Mutating a nanobody against a bacterial nucleotidyltransferase domain protein

The target is a bacterial polymerase beta nucleotidyltransferase domain-containing protein: MNYQPYIDRLKKEKEKEKKLRANRRRRALEVAKELSTLLKNEFGAKKVYLFGSSLSNDTFYLHSDIDLGVEGIAPEKYLRALYEVNALHHGFKVDLIDLETCDDYLKRRILTKGREL

The starting binder is a nanobody, numbered sequentially along its chain: QVQLVESGGGLVQAGGSLRLSCAASGFTVEDYNIYWYRQAPGKEREWVAAIYKIGDSTEYADSVKGRFTISRDNAKNTVYLQMNSLKPEDTAVYYCYVFIGRGYWGQGTQVTVSA

Co-folded model of the target and the binder:
Amino acid sequence: MNYQPYIDRLKKEKEKEKKLRANRRRRALEVAKELSTLLKNEFGAKKVYLFGSSLSNDTFYLHSDIDLGVEGIAPEKYLRALYEVNALHHGFKVDLIDLETCDDYLKRRILTKGREL
Amino acid sequence: QVQLVESGGGLVQAGGSLRLSCAASGFTVEDYNIYWYRQAPGKEREWVAAIYKIGDSTEYADSVKGRFTISRDNAKNTVYLQMNSLKPEDTAVYYCYVFIGRGYWGQGTQVTVSA
């Protein structure tokens, strides 16, 4: 039994999926930059970090969220900022973590493994 | 000044089609990502479709995939939303949106789909 045509089809399907994930991740990075600018300009954020699955093509799935960590948003503005980044719905769900109030372990992971925008 | 003006909404029977237009001024549509959103009465605004500046690649909300197509005409500086196989749940005010340092919304165009 010759399995080579079956193996070749599976390899092509995997490569196509990898390209689709890479394209969607590139769009997620661009959306994240837009949201970073919004957070800085409209809500006073001083620093915005991208973290989570969007940092790598290998961890980014077609339905992955955008994960942002922020510093500098006044406490009374935070809920409105969270609402606004999610109300825009750029085709991605957005998690917004306030680095000034989250637990220290998560903050350290975001600051060491995240990417500043 | 950045401005977006939607048009092409109206009343249509279920199964019908409409094409919405988003005419842009103050910027060139091919240089920015352009998005369509919609808002039904009493509901939160939801994303519908995106056209990205790079390669004219597109994305759609699951609820409209296969039925809606976003496109742009750079010569007319206009983005379109072709809506086919319309359902009553597509009834909403449709908005286009662009981010250029801040968010800009159009005024919206009403789409009503009757059973």

Every structure and outcome here is a computed prediction, and none has been tested by experiment.

Mutant 1. We begin with Y35L/Y97S. The binder's Y35, in CDR1, hydrogen-bonds to E34 on a target helix and rests against H90 in a target loop. Its Y97, in CDR3, touches L88 and H90 of that loop. Against the starting design, the predicted verdict is far worse. The mutant finds no reliable placement on the target. Removing two rings probably leaves the loop unsupported, though we cannot divide the blame. The starting design remains our running best.

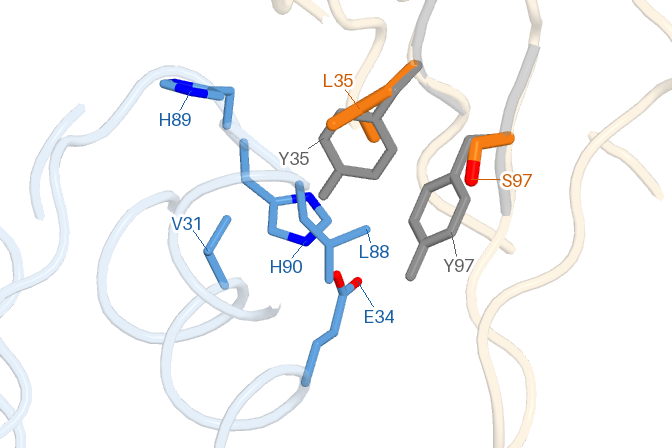
Y35L/Y97S is laid onto the earlier design's pose near target E34, L88 and H90, with old side chains gray, new ones orange and target residues blue. The close-ups each come from a single predicted structure, whose polar contacts are dashed; the text goes by what most predictions agree on, which may be fewer bonds.

Mutant 2. Now take Y35H alone, which puts a smaller polar ring in place of the tyrosine linking target E34 and H90. This mutant is predicted to lose much of its affinity, and its position on the target is uncertain. Histidine can form hydrogen bonds, but it may be too short to serve both partners.

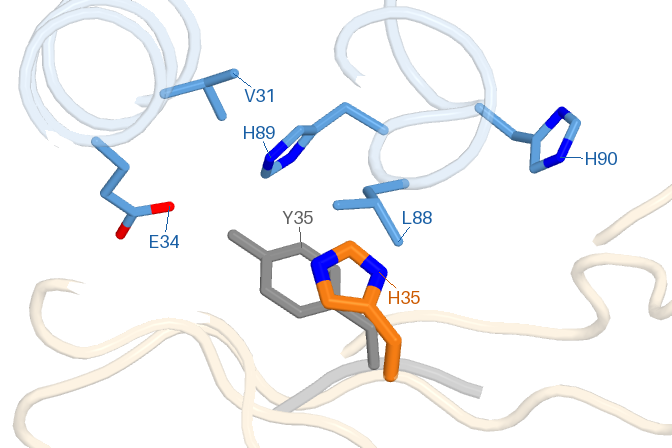
Y35H is shown with target V31, E34 and H90.

Mutant 3. Next comes Y52N/Y97L. The binder's Y52, in CDR2, lies against R27 on the target helix, while Y97 covers target L88 and H90. The modelled grip loosens sharply, and no clear binding arrangement emerges. Neither replacement offers a broad, flat face, which may be what these surfaces need, but either mutation could be responsible.

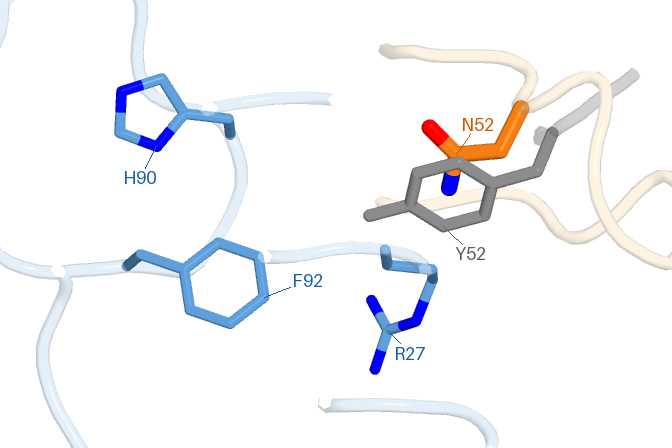
The Y52N mutation is shown with target R27, H90 and F92.

Mutant 4. With Y35N, a small amide replaces the binder tyrosine that bonds to target E34 and leans on H90. This pushes predicted binding a long way down, and the nanobody has no dependable position. Asparagine could donate a hydrogen bond to glutamate, so polarity alone seems insufficient without tyrosine's reach and ring.

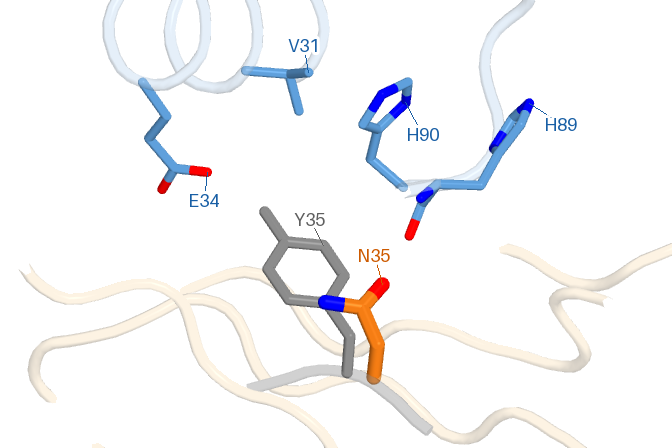
Y35N is shown with target E34, H89 and H90.

Mutant 5. Y35F keeps the ring that meets target H90 and removes only the hydroxyl that can bond to target E34. Predicted binding worsens greatly, with no trustworthy complex to inspect. Since just one oxygen is missing, the hydrogen bond to E34 looks central. We still hold the starting design.

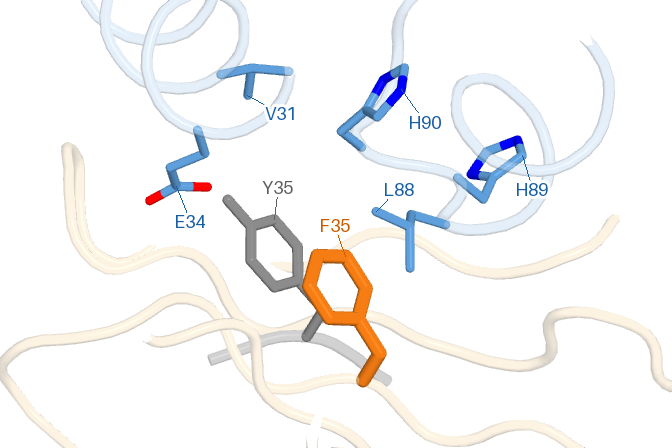
Y35F is shown with target E34, L88 and H90.

Mutant 6. We turn to I54S/G101K. The binder's I54, in CDR2, only grazes target E30, and G101, in CDR3, bonds through its backbone to target N41. Binding is expected to increase relative to the running best. S54 lies against target R26, hydrogen-bonds to it through both backbone and side chain, and also bonds to target E30. K101 keeps the backbone bond to N41, while the binder's W47 loses contact with target H89. A small hydroxyl plausibly suits this charged patch better than a hydrocarbon branch, though the two mutations arrive together. We carry both forward.

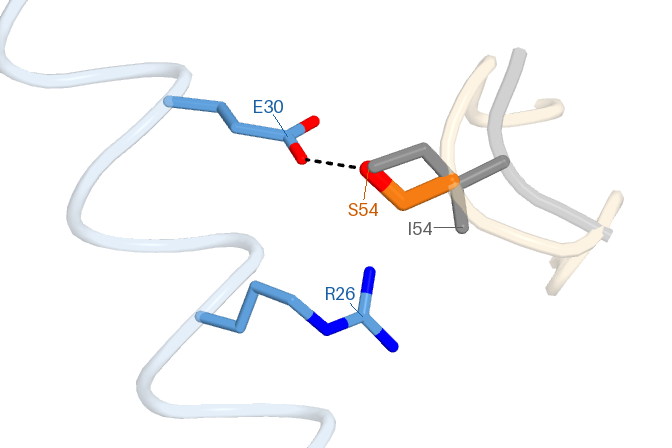
The I54S mutation is shown with target R26 and E30.

Mutant 7. E30S/K101G changes the binder's own E30, a CDR1 residue with no lasting target contact, and restores glycine where K101 bonds to target N41. The predicted comparison with the running best comes out about even. S30 makes no lasting contact either, and G101 keeps the bond to N41, which needs only the backbone. This hints that S54 supplied the previous gain, although E30S keeps it from being a clean test. The running best is unchanged and retains K101.

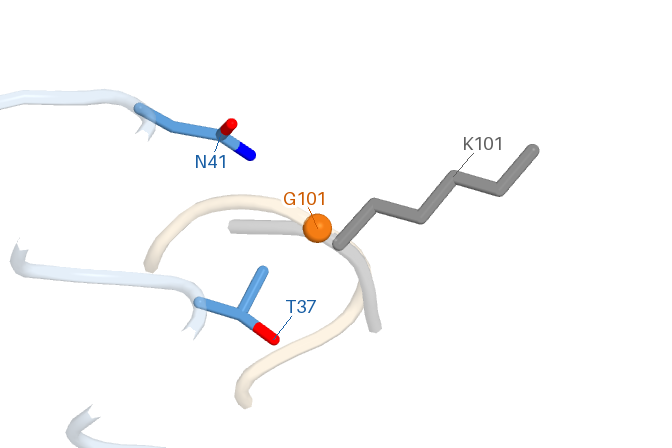
The K101G mutation is shown with target T37 and N41.

Mutant 8. Y52F takes the hydroxyl off the CDR2 ring that lies against target R27. This mutant is predicted to gain a great deal of affinity. F52 stays on R27 and also reaches target V31. Elsewhere on the binder, framework Y37 gains a hydrogen bond to the backbone of target A87, W47 regains target H89, and S57 settles against R27. A purely nonpolar ring probably sits more comfortably beside valine and lets the whole face seat more closely. Y52F joins I54S/G101K in the running best.

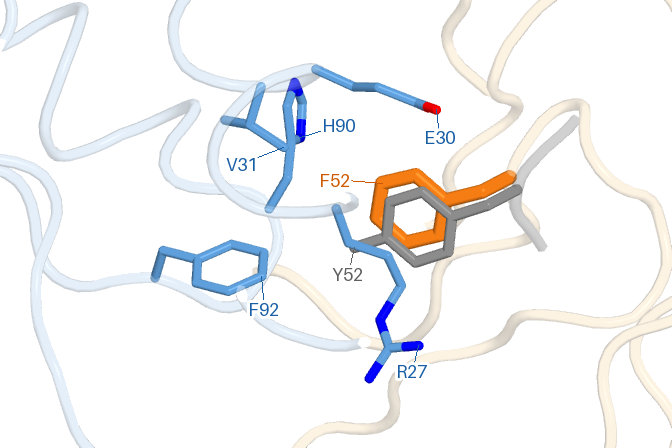
Y52F is shown with target R27, E30, V31 and H90.

Mutant 9. N33T alters a CDR1 asparagine that, in the running best, hydrogen-bonds to both E30 and E34 of the target. The computed grip becomes much looser. T33 bonds only to E30. The binder's F52 picks up contact with that glutamate, but Y37 loses its bond to target A87 and W47 leaves target H89. Threonine's shorter side chain apparently cannot bridge the two acids as the amide does.

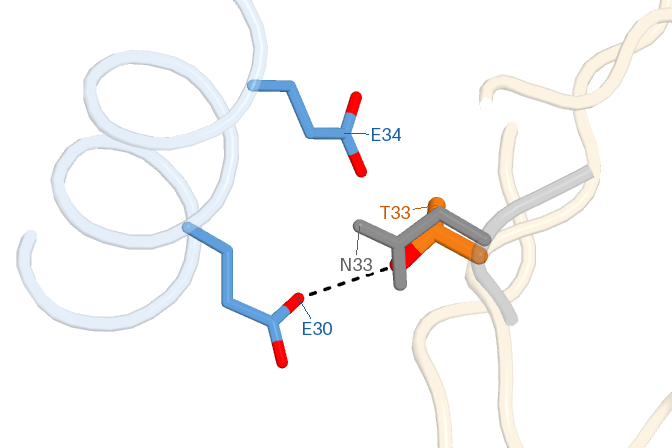
N33T is shown with target E30 and E34.

Mutant 10. We revisit Y35H, now in the binder carrying F52, S54 and K101, where Y35 bonds to target E34 and touches both E34 and H90. The mutation drives predicted binding steeply downward. This time there are contacts to read: H35 touches and hydrogen-bonds to H90, but lets go of E34. The binder's Y37 loses its bond to target A87 and its packing against H90, and F52 loses target V31. A bond to the loop seems a poor substitute for one reaching across to the helix.

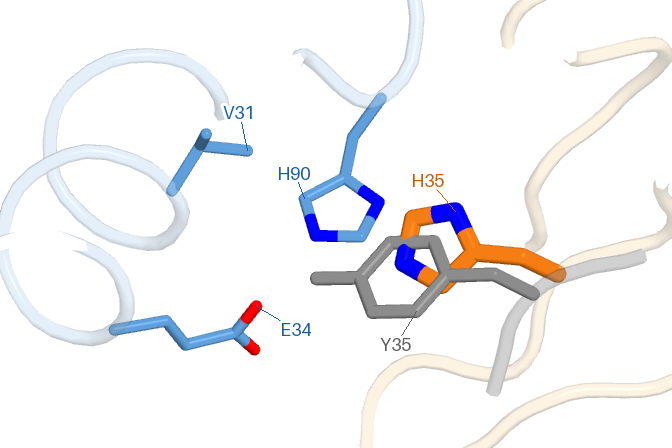
Y35H is shown with target V31, E34 and H90.

Mutant 11. F52I/E59R changes two CDR2 residues. F52 touches target R27 and V31, while E59 forms salt bridges with target R24 and R27. Computed binding deteriorates severely, and the nanobody cannot be placed with confidence. Arginine at 59 would face two positive charges, so repulsion is a likely cause. Losing the flat ring at 52 may contribute too.

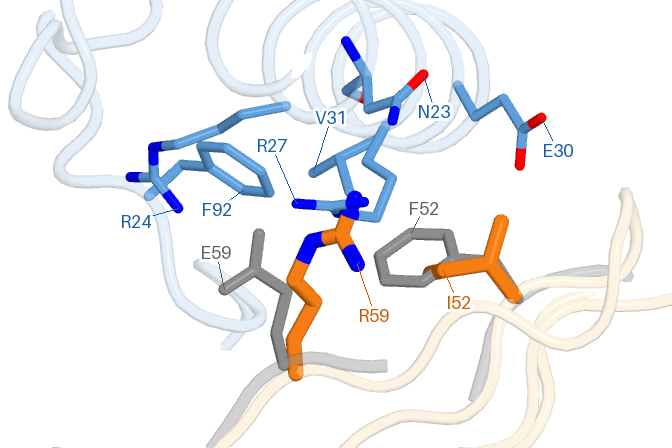
F52I/E59R is laid onto the earlier design's pose beside target R24, R27 and V31.

Mutant 12. In F52Y/S57F, the ring touching target R27 and V31 regains its hydroxyl, and phenylalanine replaces the CDR2 serine that lies against R27 and hydrogen-bonds to it. We expect binding to fall far below the running best. Y52 keeps R27 and bonds to the backbone of target H90, but leaves V31. F57 touches target N23 instead of R27, and the binder's Y35 no longer lies snugly against target E34. Reversing Y52F probably explains some of the loss, so the separate cost of S57F is unknown.

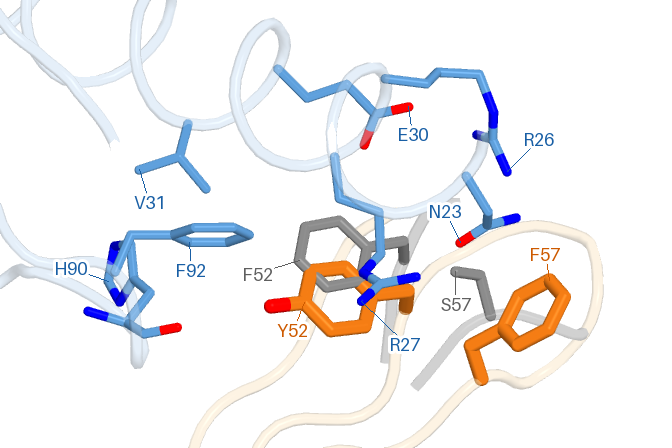
F52Y/S57F is shown with target N23, R27, V31 and H90.

Mutant 13. N33K/F52Y puts lysine in place of the binder asparagine bridging target E30 and E34, and again adds a hydroxyl to the ring on target R27 and V31. Set against the running best, the prediction is far worse, and no convincing complex forms. Lysine's charge should complement the glutamates, but its length may not fit. With tyrosine back at 52, this mutant alone cannot tell us.

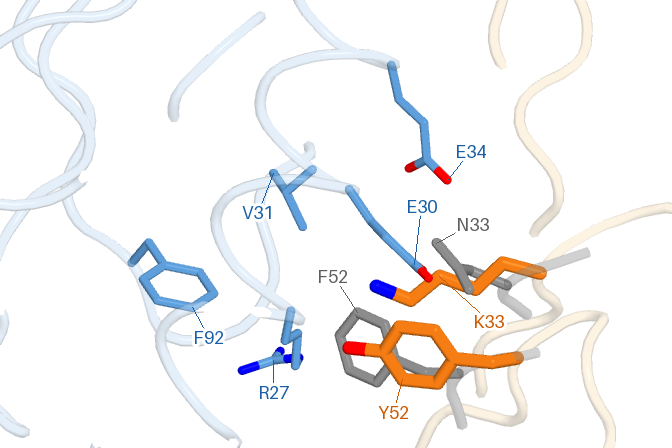
N33K/F52Y is shown with target R27, E30, V31 and E34.

Mutant 14. Y97G removes the whole CDR3 side chain that covers target L88 and H90. The mutant is expected to give up much of its affinity, and its placement is unresolved. Here position 97 is changed alone, so we can say that it matters. Glycine probably leaves a hollow against the target loop and may also make the binder's backbone less steady.

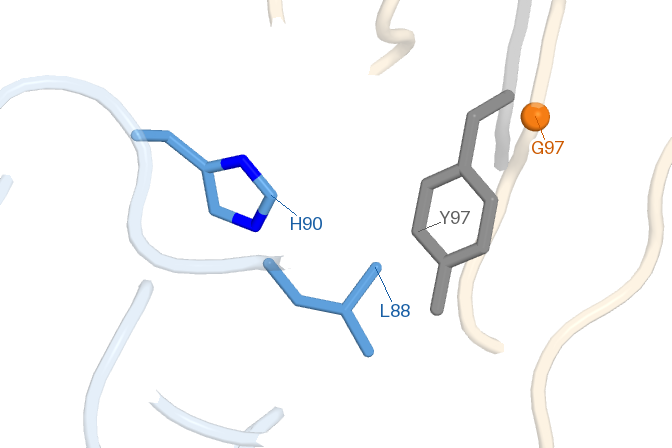
Y97G is shown with target L88 and H90.

Mutant 15. Y35Q/F52Q exchanges two binder rings for glutamines: Y35, between target E34 and H90, and F52, against target R27 and V31. The predicted hold on the target slackens drastically, leaving no reliable arrangement. Flexible amides probably supply neither tyrosine's firmly positioned hydroxyl nor phenylalanine's nonpolar face, but their effects cannot be separated.

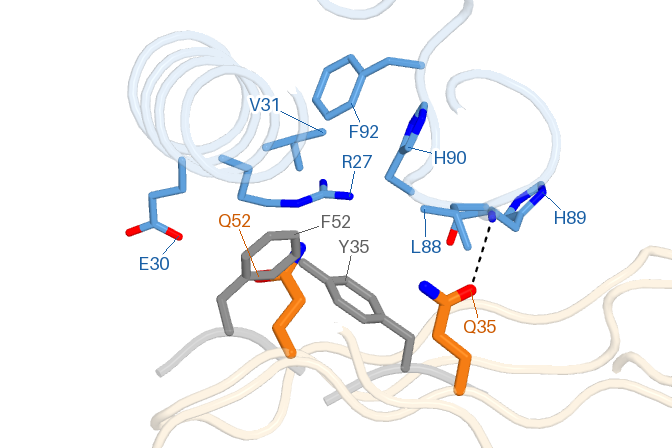
Y35Q/F52Q is shown with target R27, V31 and H90.

Mutant 16. Y35W/F99L enlarges the ring beside target E34 and H90, and shrinks F99, the CDR3 residue lying across E34, T37 and L38 of the target helix. Together they send modelled binding far lower, with no credible placement. Tryptophan lacks the hydroxyl and may crowd the site, while leucine may cover less of the helix. Because every other replacement of Y35 also accompanies a large predicted loss, we learn little about F99L itself.

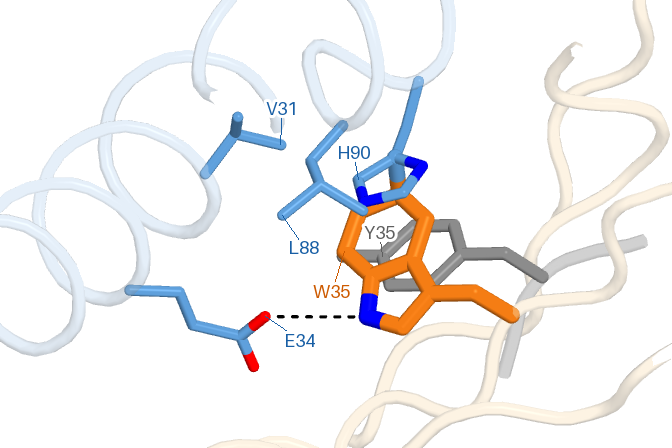
The Y35W mutation is shown with target V31, E34, L88 and H90.

Mutant 17. N33K now comes alone, replacing the amide that bonds to target E30 and E34 while the binder keeps F52. Binding is predicted to worsen greatly, and again the nanobody has no settled position. So lysine is enough to cause a large loss without F52Y. We have no contacts to explain it, but together with N33T it suggests that fitting between the two acids matters more than opposing their charge.

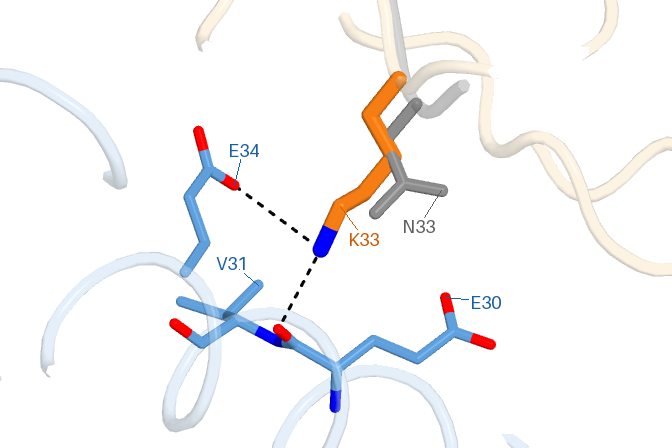
N33K is shown with target E30, V31 and E34.

The best design overall is mutant 8, which carries Y52F/I54S/G101K. It is predicted to bind far better than the starting design, with moderate confidence in its interface. Its sequence is: QVQLVESGGGLVQAGGSLRLSCAASGFTVEDYNIYWYRQAPGKEREWVAAIFKSGDSTEYADSVKGRFTISRDNAKNTVYLQMNSLKPEDTAVYYCYVFIKRGYWGQGTQVTVSA

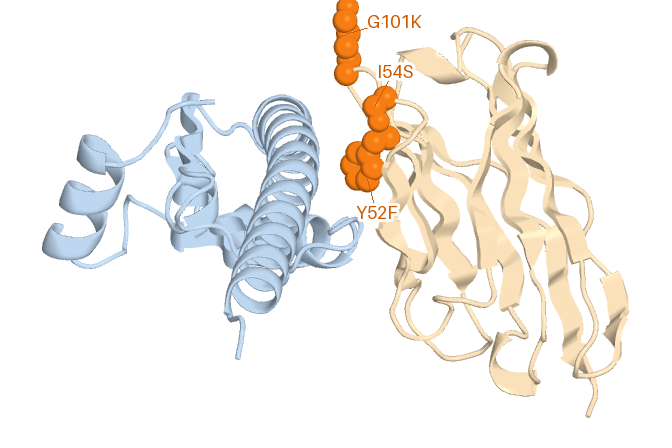
The final complex is shown with the target pale blue, the binder pale orange and the side chains that differ from the start as orange spheres.

So what does this target want? The predictions favor a binder that spans the helical stretch from R24 to N41 and the loop around L88 and H90. At the centre, they favor tyrosine at binder position 35, with its hydroxyl on target E34 and its ring against H90, and asparagine at 33 to bridge target E30 and E34. They favor keeping tyrosine at 97 against the loop, and a nonpolar phenylalanine at 52 against target R27 and V31.

Around that core, the favored design keeps an acidic E59 facing target R24 and R27, a small polar S57 on R27, and F99 along the helix, though these are only ever changed in pairs with other mutations. The binder's framework residues Y37, W47 and W105 also hold the loop and are untested. Serine at 54 may help, but its contacts are not among those seen in the final interface. Position 101 reaches target N41 through its backbone, with either glycine or lysine.

The predictions argue against replacing the binder's Y35, even with phenylalanine, against threonine or lysine at 33, against stripping the ring from 97, and probably against a positive charge at 59. Above all, they favor judging each polar group by its surroundings: the tyrosine hydroxyl that seems essential at 35 is better left off at 52.